# Tuning a nanobody against a DUF5640 domain-containing protein

The target is a DUF5640 domain-containing protein from an unclassified Oribacterium: MEDLEGLWSIDEITSYRFKKNGTGALVLPEHSYSFTYTLEEDILEMDFEKEKLRDSTFKVSVVDGVMNLQCLDEFFENEFVLEKSED

The starting nanobody, numbered sequentially rather than by an antibody scheme: QVQLVETGGGLVQAGGSLRLSCATSGFTFSKRNMGWYRQAPGKERELVASITSGGSTNYADSVKGRFTISRDNAKNTISLEMNSLKPDDTAVYYCNIILPGLRDGLNWGQGTQVTVSS

Folding the sequences together gives this model.
């Protein structure tokens, strides 16, 4: 089971915070968007409070401070790479 | 500040072609997955094409084989080449950053109108 806790950055202005209690936030320079999540084995489901998601289920892996998210929507096979941040 | 500016729309007869362009600023373009969306009157905005930071592409079934997304990291732009256009392609087209778990982008531009007459 992956440990997602922490702050994970896509780039210098976009980060995802995961908390142990199944909550988190997309963190942007001027605003944050709260979400809840579940993790079963390596399947991550994210649910943002404000808007419905197009891509809400991912296969996740964490290796050496790098989180890989592979979208499981067959229509869009997007992959995202996030790096653990210190804060 | 993130800015996204769509251009290249217009009125075209069915079977015609258009090329849309999206100029971006305010973020590290080469690291971002990007997409083209469209919104027809009375419908929800939908993702029609995506391109990863590494250049991998995906398309909605309704446009597959007719539309091509591309990116130019030197110019911080993405493009959408649209061929064999149909009246059902009529919509305002938008580009945006694709983020994990977020359907609607945070910094939508004005979009560019594409109208396909029969």
């Amino acid at each position: 089971m992956e440990d997602l806790e922490g702050l994970w950055s896509i780039d210098e202005i976009t980060s995802y915070r995961f908390k142990k209690n199944g909550t988190g936030a997309l963190v942007l320079p001027e605003h944050s968007y709260s979400f809840t999540y579940t993790l079963e084995e390596d399947i991550l489901e994210m649910d943002f409070e404000k808007e419905k998601l197009r891509d809400s289920t991912f296969k996740v892996s964490v290796v050496d401070g790098v989180m890989n998210l592979q979208c499981l929507d067959e229509f869009f096979e997007n992959e995202f790479v996030l790096e653990k941040s210190e804060d | 500040q993130v800015q996204l500016v769509e251009t290249g729309g217009g009125l075209v007869q069915a079977g015609g072609s258009l090329r849309l362009s999206c100029a971006t600023s305010g973020f590290t373009f080469s690291k971002r997955n990007m997409g083209w969306y469209r919104q027809a009157p009375g419908k929800e905005r939908e993702l029609v094409a995506s391109i990863t930071s590494g250049g991998s592409t995906n398309y909605a079934d309704s446009v597959k084989g007719r539309f091509t997304i591309s990116r130019d990291n030197a110019k911080n732009t993405i493009s959408l080449e649209m061929n064999s256009l149909k009246p059902d392609d009529t919509a305002v087209y938008y580009c945006n950053i694709i983020l994990p778990g977020l359907r609607d982008g945070l910094n939508w531009g004005q979009g560019t109108q594409v109208t396909v007459s029969s």

All structures and outcomes here are computed predictions, untested by experiment.

## CDR2 and its neighbours near target F76

The Y59I/R103W variant's predicted affinity stays about level with the starting design, which remains the running best. In CDR3, W103 trades arginine's packing against target K52, L53 and R54 for contact with target F76. In CDR2, I59 loses only a glancing contact with target F75.

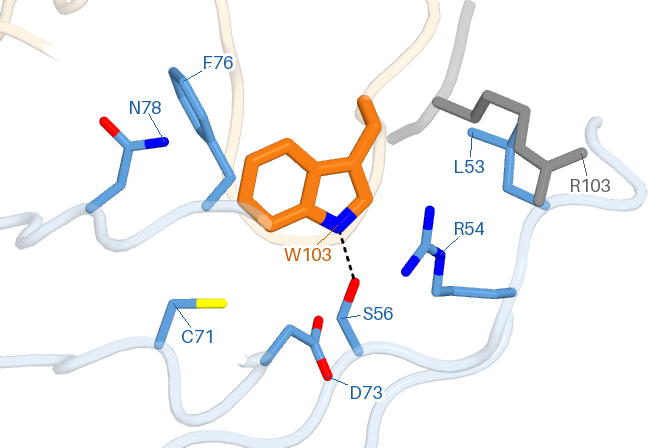
R103W near target L53, R54 and F76, with the old side chain gray, the new one orange and target residues blue. Here and below, any dashes link polar atoms that lie close in one sampled model; only those that persist from model to model count as bonds in the text.

If N33T and S50L are introduced, binding is predicted to improve, making this the running best. In CDR1, T33 hydrogen-bonds to target N78, whereas asparagine reached E79 and F80. L50 gives up serine's hydrogen bond to N78 but offers target F76 a larger, nonpolar partner. This variant alone cannot separate the two mutations.

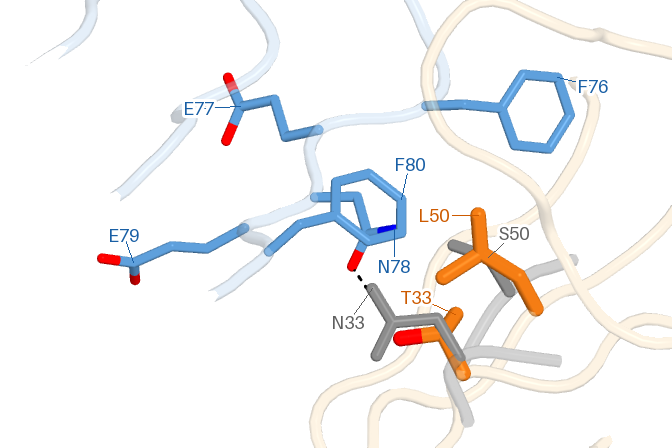
N33T and S50L beside target F76, N78, E79 and F80.

Relative to the running best, the reversion L50S is expected to bind worse. Serine regains its hydrogen bond to target N78 but loses the packing against F76. Covering that ring seems worth more than the polar contact, so L50 stays.

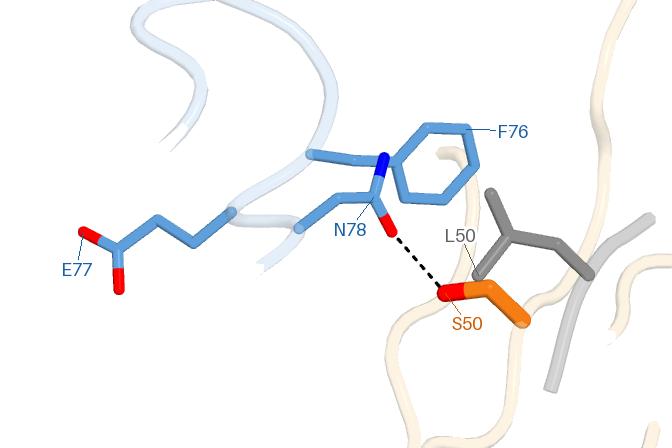
L50S beside target F76, E77 and N78.

## CDR3 around target R54

The predicted affinity class for R103Q is unaltered, and R103 is kept. Glutamine lies against target R54 just as arginine does, suggesting that the positive charge is dispensable.

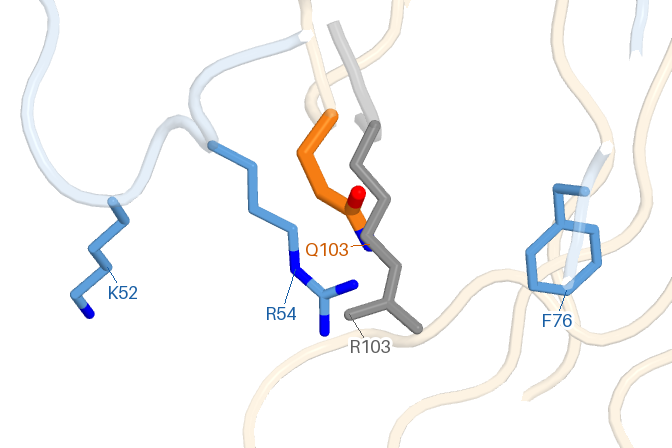
R103Q with target K52, R54 and F76.

The G101E variant's computed affinity sinks below the running best. Glycine only grazes a largely nonpolar patch including target M46, F48 and F58. Glutamate adds hydrogen bonds to target Y16 and the R54 backbone, but binder I98 loses target F80. Fitting a charged side chain here may cost more than the new bonds return.

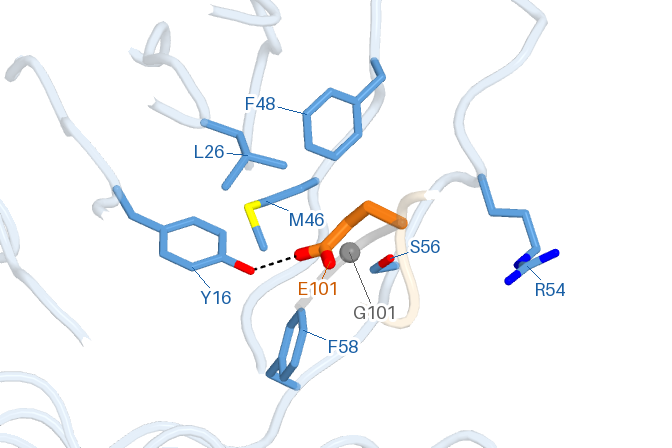
G101E among target Y16, F48, R54 and F58.

If G101L and R103W are introduced together, modelled binding weakens sharply. No reliable bound arrangement emerges, so there are no new contacts to interpret. W103 is tolerated in the earlier pair, which casts suspicion on bulk at 101 without proving it responsible.

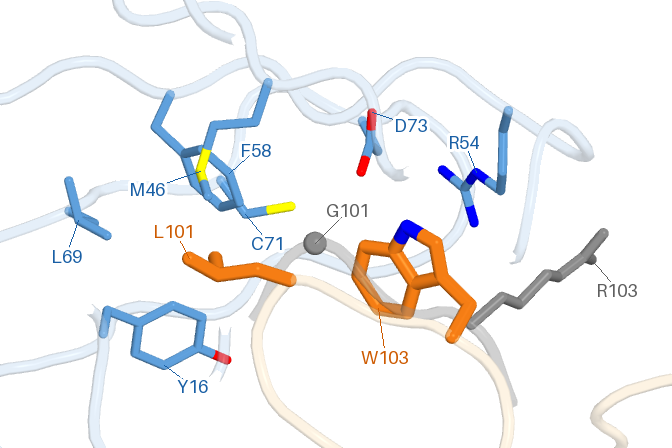
G101L and R103W with target Y16, M46, R54 and F58.

## CDR1 and the hydrophobic face of CDR3

Relative to the running best, T28R/T33Q is predicted to bind far worse. R28 replaces threonine's hydrogen bonds to target E12 with a salt bridge, while Q33 keeps a hydrogen bond to target N78 and reaches F80. Binder F27 loses target I13, but the contacts do not readily explain so large a drop.

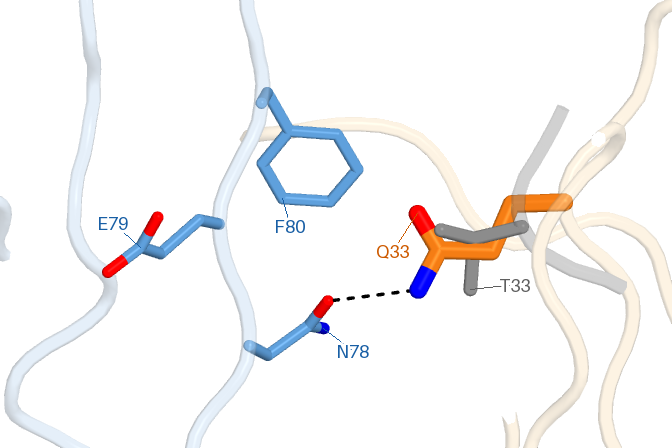
T33Q beside target N78, E79 and F80.

For L102E, predicted affinity is severely compromised. Leucine nestles against target L26, F48 and L53, whereas glutamate retains only L53. The likely penalty is twofold: lost hydrophobic packing, and a carboxylate in surroundings that cannot replace its bonds to water.

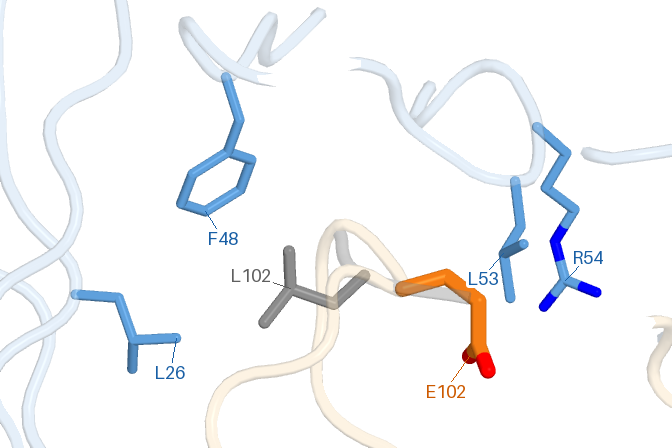
L102E with target L26, F48 and L53.

The F27Y/L106G variant's modelled affinity falls far below the running best. Y27 merely brushes target I13, which phenylalanine rests against, and G106 loses leucine's contact with target L28. Either loss of nonpolar packing could be responsible.

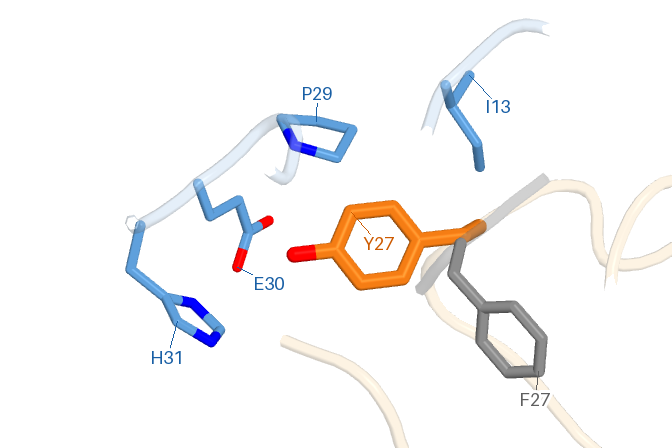
F27Y near target I13 and P29, with the old binder laid onto the new pose.

If F27A and N58Y are introduced, binding is expected to weaken greatly. Alanine no longer reaches target I13, and in CDR2, Y58 loses asparagine's hydrogen bond to the target E77 backbone. Neither new residue finds a lasting partner, and their effects cannot be separated.

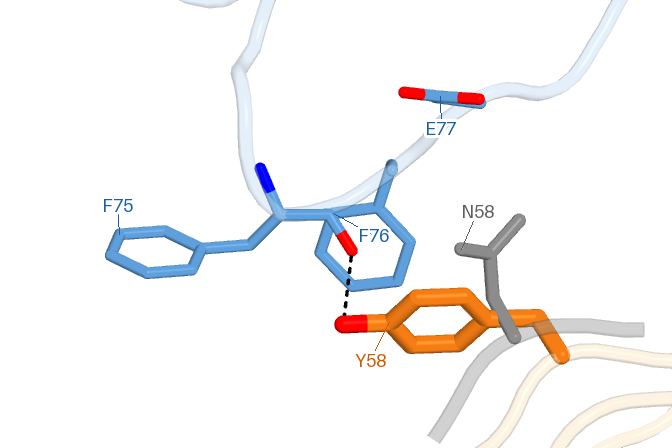
N58Y beside target F75, F76 and E77.

Compared with the running best, I98K/P100R is predicted to bind far worse, with no dependable placement on the target. I98 normally touches target F80, and P100 sits among target I10, Y16, F58 and F80. Two long, positively charged side chains are probably a poor match for this hydrophobic surface.

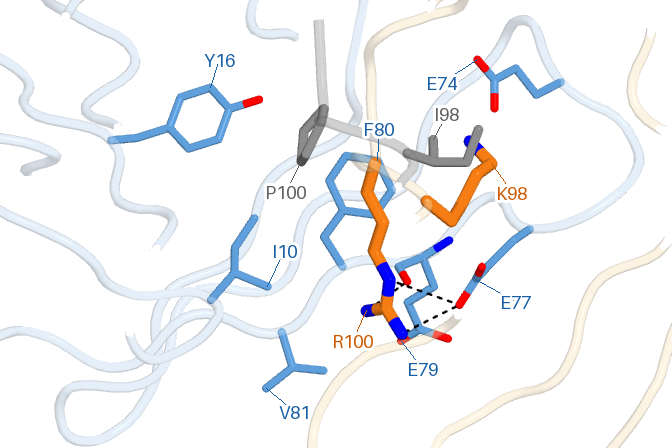
I98K and P100R with target I10, Y16 and F80.

The predicted affinity class for R103P is compromised. Proline loses the packing against target R54, although the earlier W103 variant does so without a net penalty. With glutamine also tolerated, proline's restriction of the loop backbone is a plausible cause.

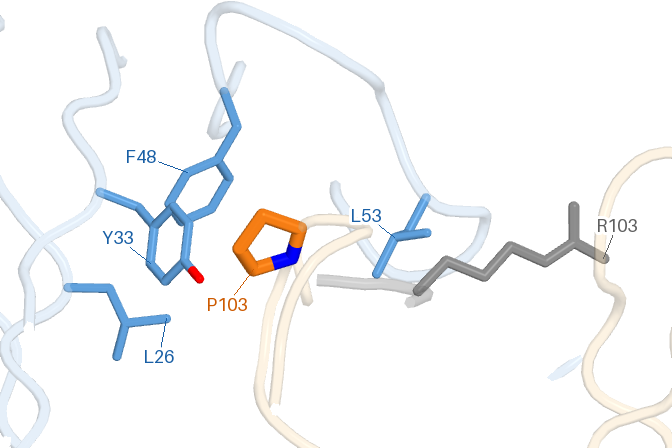
R103P near target F48 and L53, with the old binder laid onto the new pose.

The P100Y variant's computed affinity drops below the running best. Tyrosine keeps the backbone hydrogen bond to target Y16 and touches F58, C71 and F80, but gives up packing against I10 and Y16. Binder I98 also loses F80. Proline's compact ring apparently fits better than a large aromatic one.

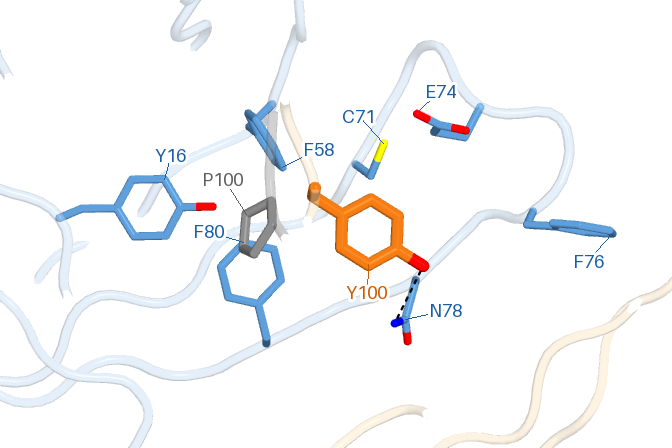
P100Y among target Y16, F58, C71 and F80.

## The target's I10 to T14 stretch

If R32Y is introduced into CDR1, predicted binding improves, and this becomes the running best. Tyrosine gives up the salt bridge to target D11 but hydrogen-bonds to D11 and T14 while packing against both and I10. Binder T28 also shifts from target E12 to D11. A ring with a polar tip seems to suit this mixed surface better than a flexible, charged chain.

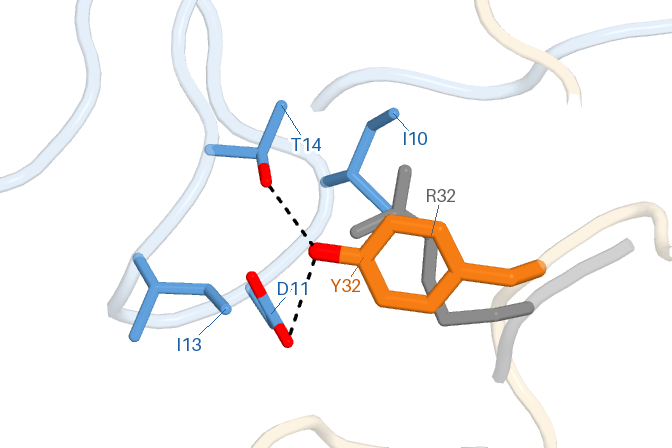
R32Y beside target I10, D11 and T14.

Relative to the new running best, F27Y/L99G is expected to bind far worse. Y27 loses target I13, G99 gives up leucine's packing against target T14 and L26, and the nanobody shifts position. Glycine may also loosen CDR3. Both F27Y variants fare badly, but each also replaces a leucine with glycine, so the blame is uncertain.

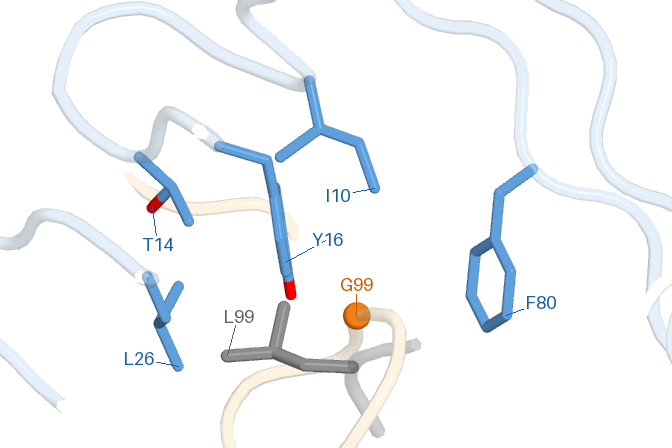
L99G with target T14, Y16 and L26.

For Y32A, modelled affinity is severely compromised. Alanine keeps none of tyrosine's contacts with target I10, D11 and T14, and binder T28 and K31 lose contacts with D11 and I10 respectively. This suggests that Y32 also helps position its neighbours.

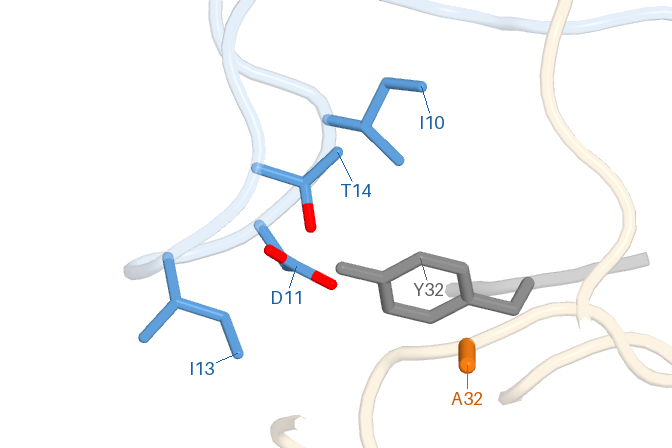
Y32A beside target I10, D11 and T14.

## The target's F76 to F80 stretch

The T33N/Y59F variant's predicted affinity rises above the running best, and both mutations are kept. Restored N33 retains the hydrogen bond to target N78, adds one to the E79 backbone and lies against F80. F59 just brushes target F76, where tyrosine has no consistent contact. The contacts point toward N33, but neither mutation is tested alone.

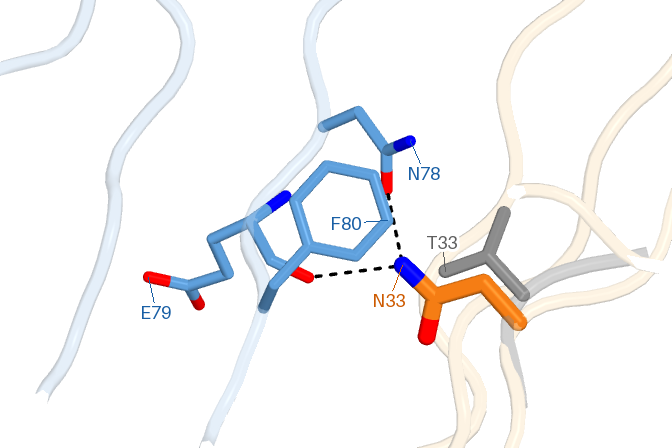
T33N beside target N78, E79 and F80.

## The whole interface

That variant is the overall best. It differs from the start by R32Y, S50L and Y59F and is predicted to bind far better.

Its sequence: QVQLVETGGGLVQAGGSLRLSCATSGFTFSKYNMGWYRQAPGKERELVALITSGGSTNFADSVKGRFTISRDNAKNTISLEMNSLKPDDTAVYYCNIILPGLRDGLNWGQGTQVTVSS

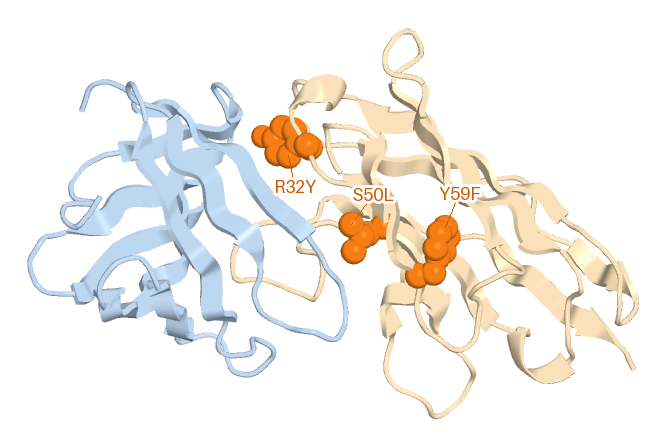
The final complex, with the target pale blue, the binder pale orange and the R32Y, S50L and Y59F side chains as orange spheres.

The predictions favor a hydrophobic CDR3 against the target's nonpolar strand residues: compact P100 on target Y16 and F80, and L102 on target L26, F48 and L53. Glycine is preferred at 101, while 103 accepts neutral glutamine. Binder F27, T28, N58, I98, L99 and L106 look worth keeping, though the evidence comes from paired mutations.

Around that core, the predictions favor tyrosine at binder position 32 for target I10, D11 and T14, leucine at 50 to cover target F76, and a small hydrogen-bonding residue such as asparagine at 33 for target N78 and E79. They argue against charges in the hydrophobic part of CDR3, bulk at 100 or 101, proline at 103, and trimming away the side chain at 32.